The binder covers an exposed β-strand and the neighboring helix of the archaeal sulfur reduction protein DsrE. This 64-residue minibinder pairs its first strand with the target strand through backbone hydrogen bonds and rests its own helix against the target helix.

Target sequence: MNLGIILTSGIANSGVNTALKLADAALKKHNVKIFCYEDGVSVTKKGQEPMRNFVNVGNEIEGLINRGLDVMICGSCARARGIKENELINRVRTG

Starting binder sequence: DDDIDVLIIISDNNTVVVTKDGKTYFAVREGDVVTLRDEDGNILARSRANDADIPDLEVEVLLD

Computed backbone of the complex, before any changes:
């Protein structure tokens, strides 16, 4: 089964945690794709610092990618936010 | 492209929209309770919320 997740919220939002937990659970049995749109593109940027009492989003995404998660971001959304391709976590694709 | 069998949209806040087999479902968190509803508002499932409850409910009920 192919599960698609659209994430539009940034790293400080509880919606990001929901998306990561969903991807973690679904990857055990399914193919999972996440598309990051608008502020959601921020979750794929390198150099994220740990937040108090929150999962480090960058580390979690990298771990999920190593388990087969397909991550794609909106290229224009990233450019509008000053995020360059060399600033993205490895293996994150731009669409 | 893509044979996406289930689409889940997570924007911000306590609501998740799920599309499966041309039907839409809503998982809504209100306090300590997460309620899964169909398009007509019928309650399909309910469980206690925590930081991870919405994904577990969706996986158990919709992905089976």
């Amino acid at each position: 089964m192919n599960l698609g997740i659209i994430l539009t919220s940034g790293i400080a939002n509880s919606g990001v945690n929901t998306a990561l937990k969903l991807a973690d659970a679904a990857l055990k049995k399914h193919n999972v794709k996440i598309f990051c749109y608008e502020d959601g593109v921020s979750v794929t940027k390198k150099g994220q610092e740990p937040m108090r009492n929150f999962v480090n989003v960058g580390n979690e995404i990298e771990g999920l990618i190593n388990r087969g998660l397909d991550v794609m971001i909106c290229g224009s959304c990233a450019r509008a936010r000053g995020i360059k391709e060399n600033e993205l976590i490895n293996r994150v694709r731009t669409g | 492209d893509d044979d996406i069998d289930v689409l889940i949209i997570i924007s911000d806040n306590n609501t998740v929209v799920v599309t499966k087999d041309g039907k839409t479902y809503f998982a809504v968190r209100e306090g300590d309770v997460v309620t899964l509803r169909d398009e007509d508002g019928n309650i399909l499932a309910r469980s206690r919320a925590n930081d991870a409850d919405i994904p577990d409910l969706e996986v158990e009920v919709l992905l089976d």

All structures and effects on binding here are computational judgments drawn from a predicted interface, and none is measured. Each design is made from and compared with the working design, the best one so far. Residues belong to the binder unless identified as the target's.

## Design 1

Problem: Asp3 makes a backbone hydrogen bond to target Asn2, and Leu63 grazes target Met1, Leu3 and His30. What do D3N and L63Y do?

Solution: The predicted effect is negative, and the starting design stays. The complex cannot be modelled reliably, so no new contacts explain the loss. Tyrosine may be too bulky or polar here, but neither mutation is tested alone.

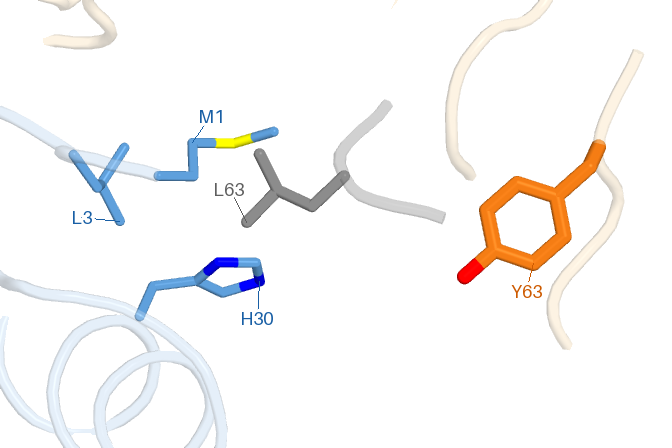
L63Y near target Met1, Leu3 and His30, overlaid on the earlier pose, with the old side chain gray, the new one orange and target residues blue. The close-ups each come from a single predicted structure, whose polar contacts are dashed; the description keeps to bonds found in a majority of the models.

## Design 2

Problem: Asp2 has no lasting contact, Asp3 and Asp12 hydrogen-bond to target Asn2 and Ser9 respectively, and Glu58 brushes target Leu22. How do D2E, D3T, D12W and E58Y fare?

Solution: Predicted binding is about the same, so none is kept. Thr3 preserves the backbone bond, Trp12 exchanges its old bond for a backbone bond to target Asn13, and Glu2 stays free. Tyr58 rests on target Leu22 and Asp51 on target Lys21, without net benefit.

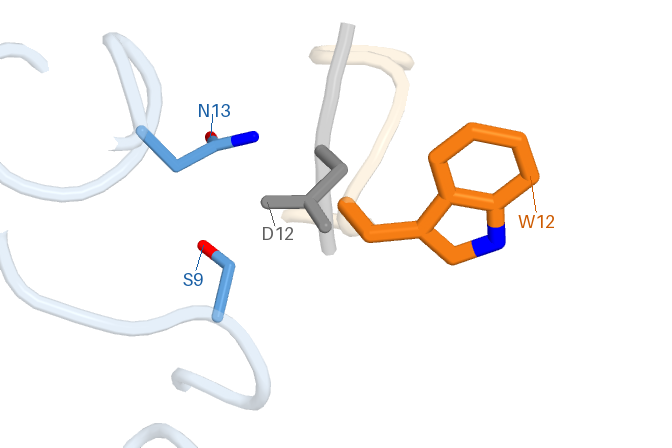
D12W beside target Ser9 and Asn13.

## Design 3

Problem: Asp3 and Asp5 hydrogen-bond to target Asn2, and Asp5 also contacts target Met1. Ile8 pairs with the target strand and presses against target Leu3 and Leu22. What follows from D3E, D5E and I8M?

Solution: This design underperforms in silico and is dropped. Its placement is uncertain. All three side chains grow longer, which might disturb closely paired strands, but their effects cannot be separated.

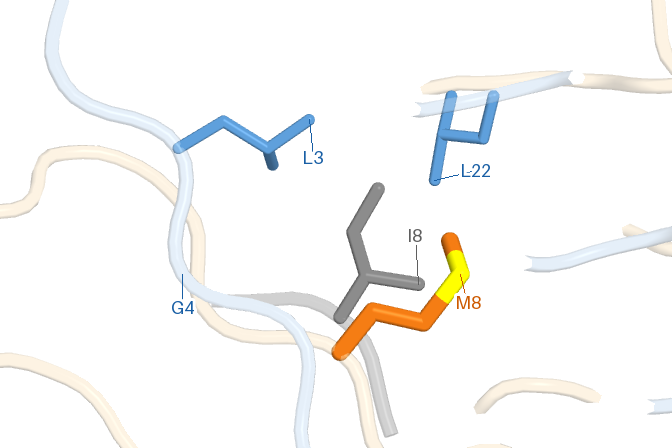
I8M among target Leu3, Gly4 and Leu22.

## Design 4

Problem: Val6 shares backbone hydrogen bonds with target Asn2 and Gly4 and lies against target Leu3. What does V6F do?

Solution: It is expected to reduce affinity, so valine stays. No dependable binding arrangement emerges. Small, β-branched valine favors strands, and an aromatic ring probably crowds the pairing.

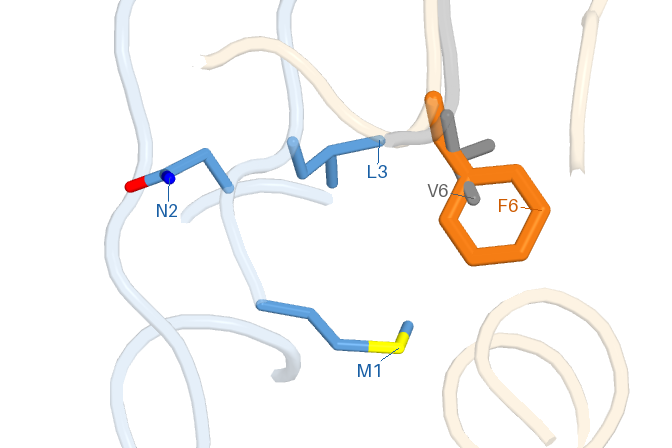
V6F beside target Met1, Asn2 and Leu3.

## Design 5

Problem: Ile4 sits on target Gly4, Ser11 skims target Thr8 and Ser9, Glu58 brushes target Leu22, and Phe26 has no regular partner. How do I4Y, S11T, F26R and E58I fare?

Solution: A large predicted gain makes this the working design. Tyr4 spreads across target Asn2, Leu3, Gly4, Lys33 and Phe35, while Ile58 settles against target Leu22. Asp2 gains a salt bridge to target Lys33, and Thr11 and Arg26 make no lasting contact. Because glycine has no side chain, target Gly4 plausibly leaves a hollow that a ring can cover, and nonpolar isoleucine should suit a leucine neighbor. The credit nevertheless belongs to the group.

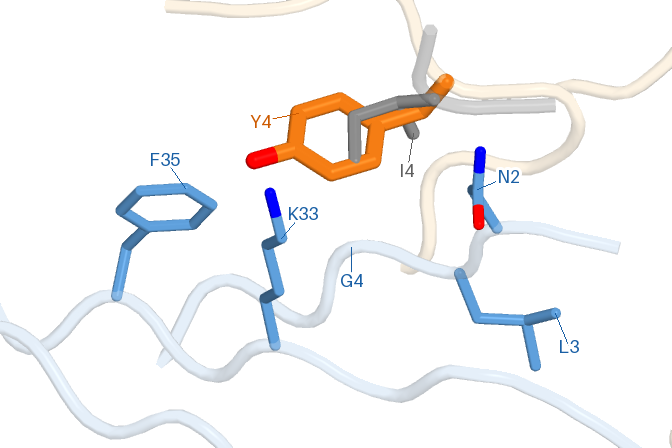
I4Y with target Asn2, Leu3, Gly4, Lys33 and Phe35.

## Design 6

Problem: Ile8 contacts target Ile5 and Leu22. Ile10 pairs with target Ile6 and meets target Gly15, Thr18 and Ala19, while Asp53 grazes target Lys21. What comes of I8V, I10L and D53F?

Solution: The result is a predicted loss, and the set is discarded. Val8 keeps its backbone bonds and Phe53 finds no partner, but Leu10 loses both the pairing and the contact with target Gly15. Leucine lacks isoleucine's β-branch and may hold this end of the strand less well.

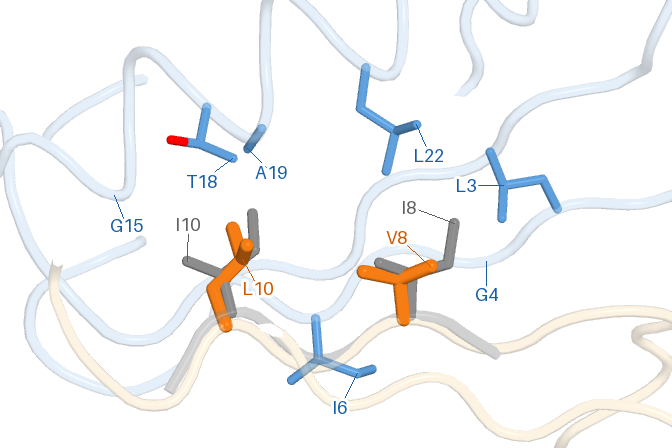
I10L and I8V with target Leu3, Gly4, Ile6, Gly15, Thr18, Ala19 and Leu22.

## Design 7

Problem: Val6 pairs with target Asn2 and Gly4, Arg29 just reaches target Thr18, and Pro55 rests on target Thr18, Lys21 and Leu22. What do V6T, R29N and P55F do?

Solution: The predicted effect is strongly negative, and nothing carries forward. Without a trustworthy complex, the cause is open. Threonine may put a hydroxyl in nonpolar surroundings, or phenylalanine may wedge the helices apart.

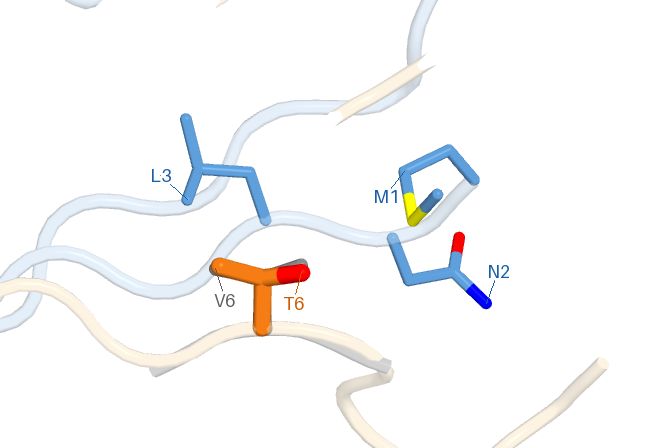
V6T beside target Met1, Asn2 and Leu3.

## Design 8

Problem: Asp51, in the binder helix, has no persistent target contact. What does D51S do?

Solution: The predicted effect is neutral, and aspartate stays. Ser51 also lacks a partner, which probably explains why removing the charge matters little.

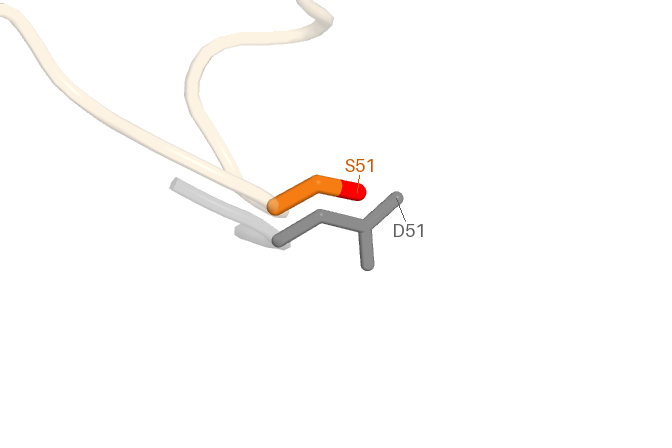
D51S, with no target residue close enough to draw.

## Design 9

Problem: Ile8 pairs with target Gly4 and Ile6 and contacts target Ile5 and Leu22. How does I8V fare alone?

Solution: It outperforms the working design in silico and replaces it. Val8 retains the pairing and the contact with target Leu22, while Ile10 takes over at target Ile5. Although Asp64 loses a salt bridge to target Lys29, the smaller β-branched side chain may let the strand seat more comfortably. This suggests that design 6 suffers from its other mutations or from the combination.

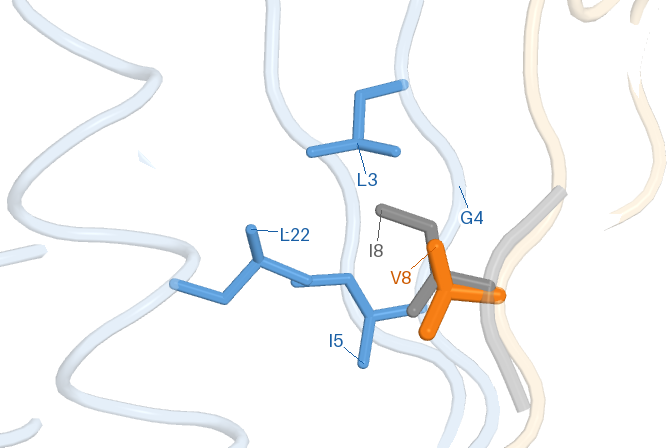
I8V among target Leu3, Gly4, Ile5 and Leu22.

## Design 10

Problem: Tyr4 covers target Leu3, Gly4, Lys33 and Phe35, and Leu63 lies against target Met1 and His30. What follows from Y4D and L63F?

Solution: A large predicted loss rules the pair out. Asp4 only skims target Met1 and Asn2, and Asp5 loses its bonds to the backbone of target Asn2, though it gains another to that residue. Phe63 contacts target Met1, Leu3 and Ala26. Trading a broad ring for a short, charged side chain is the likelier cause, but it is not isolated.

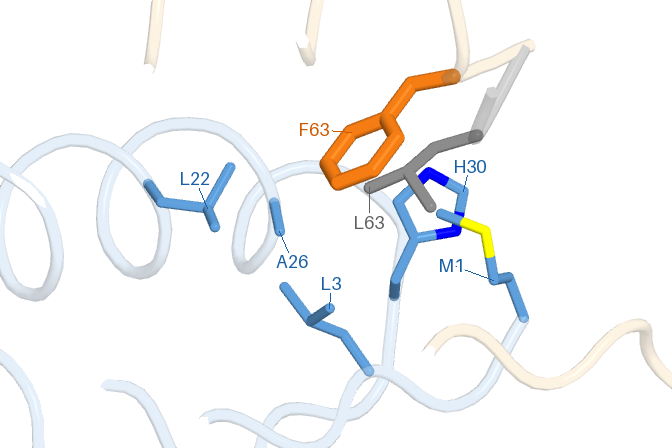
L63F with target Met1, Leu3, Leu22, Ala26 and His30.

## Design 11

Problem: Ala52, in the helix, now has no consistent target contact. What does A52S do?

Solution: Expected affinity is essentially unchanged, so alanine remains. Ser52 brushes target Lys21 and Asp51 leans on the same lysine, contacts that seem too peripheral to matter.

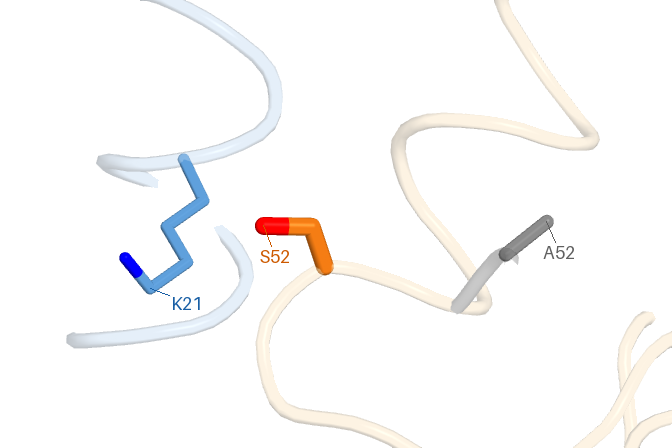
A52S near target Lys21, with the old binder overlaid on the new pose.

## Design 12

Problem: Val8 pairs with the target strand and touches target Leu22, Asp12 has no stable partner, and Leu62 grazes target Met1. How do V8I, D12Y and L62D fare?

Solution: They are expected to reduce affinity sharply and are dropped. Tyr12 reaches target Ser9, Asn13 and Asp39, hydrogen-bonding to the last, and Ile8 adds target Leu3. However, Asp62 is disengaged and Leu63 leaves target Met1 and His30. Undoing I8V and placing a charge beside Leu63 may outweigh the added contacts.

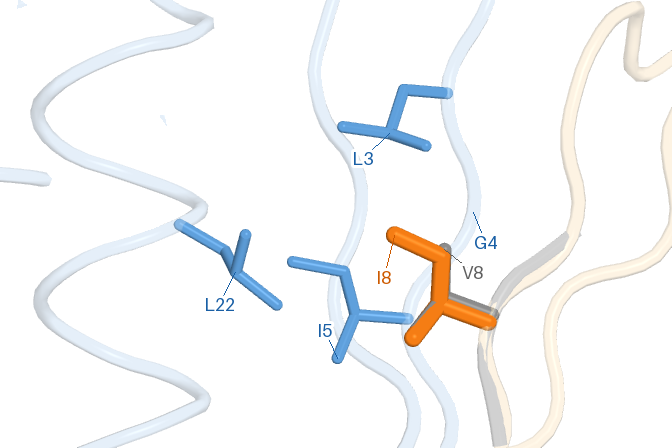
V8I among target Leu3, Gly4, Ile5 and Leu22.

## Design 13

Problem: Asp5 contacts target Met1 and bonds to the backbone of target Asn2 through both its backbone and its side chain. Thr11 skims target Thr8. What do D5S and T11H do?

Solution: The design underperforms in silico and is set aside. Ser5 loses the side-chain bond but keeps the other contacts, and His11 only grazes target Ser9. Serine may be too short to make that bond, although T11H could contribute.

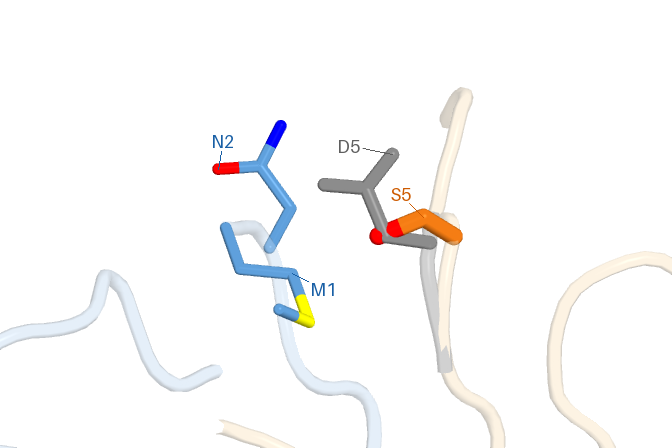
D5S beside target Met1 and Asn2.

## Design 14

Problem: In the helix, Ile54 has no lasting contact and Pro55 rests on target Lys21 and Leu22. What comes of I54E and P55A?

Solution: The predicted effect is positive, and both join the working design. Ala55 keeps proline's partners, Glu54 brushes target Thr18, and Ile10 gains contact with target Leu7 and a backbone bond to target Thr8. Alanine restores the backbone NH that proline lacks, and glutamate suits an exposed helical site, so a better-formed helix is a plausible reason.

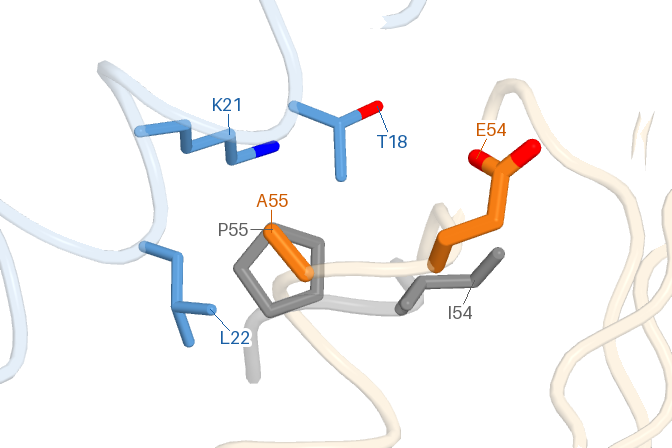
P55A and I54E facing target Thr18, Lys21 and Leu22.

## Design 15

Problem: Asp5 contacts target Met1 and hydrogen-bonds to target Asn2, while Ile58 lies against target Leu22. How do D5V and I58A fare?

Solution: The predicted loss is large, and neither is kept. The binder cannot be placed with confidence. Valine's side chain cannot hydrogen-bond and alanine offers less nonpolar surface, so either could be responsible.

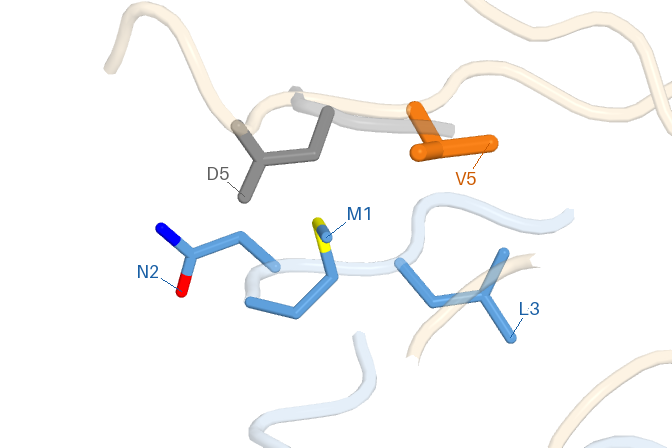
D5V beside target Met1, Asn2 and Leu3.

## Design 16

Problem: Asn13 in a loop, and Asp51 and Leu62 in the helix, all lack regular target contacts. What do N13K, D51S and L62F do?

Solution: Together they are expected to enhance affinity, and all carry forward. Ser51 nestles against target Asn17 and Thr18, hydrogen-bonding to the backbones of target Ser14 and Thr18 and to the latter's side chain. Phe62 grazes target Met1, Leu63 gains packing and a backbone bond at target His30, and Lys13 stays free. A small hydroxyl group seems to fit against the target helix here. Since D51S is neutral in design 8, any benefit probably depends on the intervening or accompanying mutations.

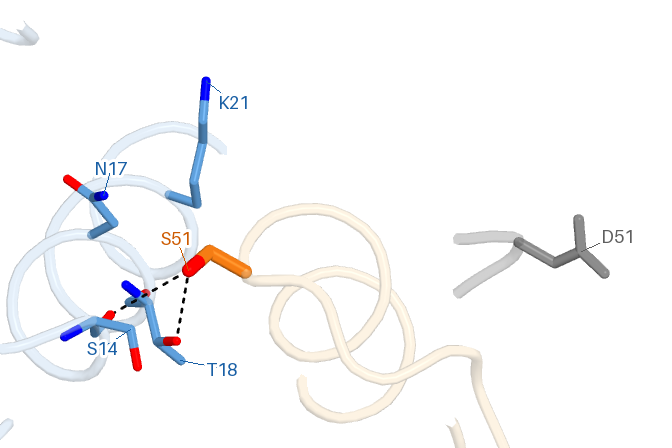
D51S with target Ser14, Asn17, Thr18 and Lys21, the old binder overlaid on the new pose.

## Design 17

Problem: Leu63 lies against target Met1 and His30, with a backbone hydrogen bond to the histidine. What does L63Q do?

Solution: It underperforms by a wide margin in silico, so leucine stays. Gln63 merely brushes target Lys29 and His30. A polar amide probably cannot replace the nonpolar packing that secures this end of the helix.

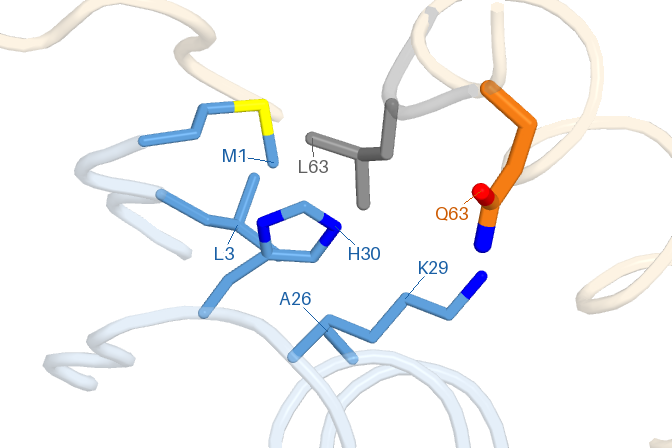
L63Q with target Met1, Leu3, Ala26, Lys29 and His30.

## Design 18

Problem: Tyr4 covers target Asn2, Leu3, Gly4, Lys33 and Phe35, and Ala55 meets target Lys21 and Leu22. What follows from Y4M and A55D?

Solution: The pair has a strongly negative predicted effect and is discarded. Met4 misses target Leu3 and Phe35. Asp55 keeps alanine's partners, but Ile10 loses its hold on target Leu7 and Thr8, and Ser51 its bond to target Ser14. Both the missing ring and a charge beside target Leu22 may contribute.

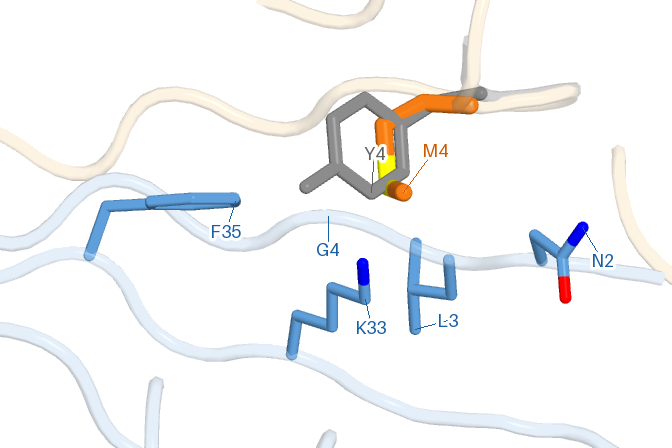
Y4M with target Asn2, Leu3, Gly4, Lys33 and Phe35.

## What the target wants

Design 16 is the best overall, with a large predicted gain over the start. It carries I4Y, I8V, S11T, N13K, F26R, D51S, I54E, P55A, E58I and L62F.

Final binder sequence: DDDYDVLVIITDKNTVVVTKDGKTYRAVREGDVVTLRDEDGNILARSRANSADEADLIVEVFLD

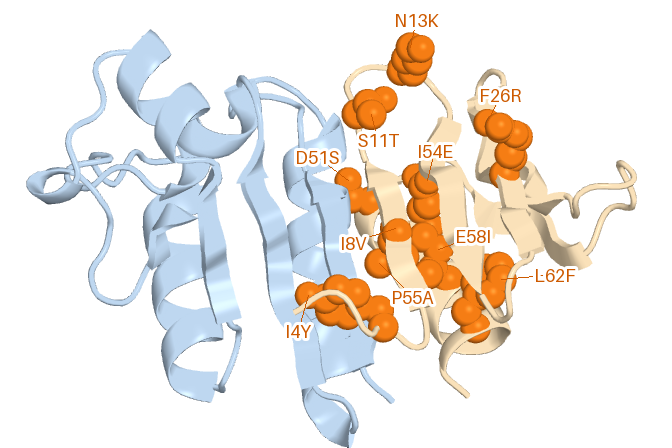
The final complex, with the target pale blue, the binder pale orange and side chains that differ from the start as orange spheres.

The predictions favor a strand that pairs with the target from its Asn2 to its Thr8, using nonpolar, β-branched residues: Val6, Val8 in preference to isoleucine, and Ile10. Just before that strand, they favor Tyr4, whose ring spans target Gly4, Lys33 and Phe35, and Asp5, whose side chain bonds to the target backbone.

Along the helix, they favor small Ala55 and nonpolar Ile58 against target Leu22, and Leu63 against target Met1 and His30. Ser51 can add hydrogen bonds around target Thr18 in a suitable background. The preferences at positions 6, 8 and 63 rest on single mutations, while the others are inferred from combinations.

The predictions argue against a bulky ring at position 6 and a polar side chain at 63. More tentatively, they discourage losing the ring at 4 or the aspartate at 5, placing leucine at 10, and adding bulk or negative charge at 55.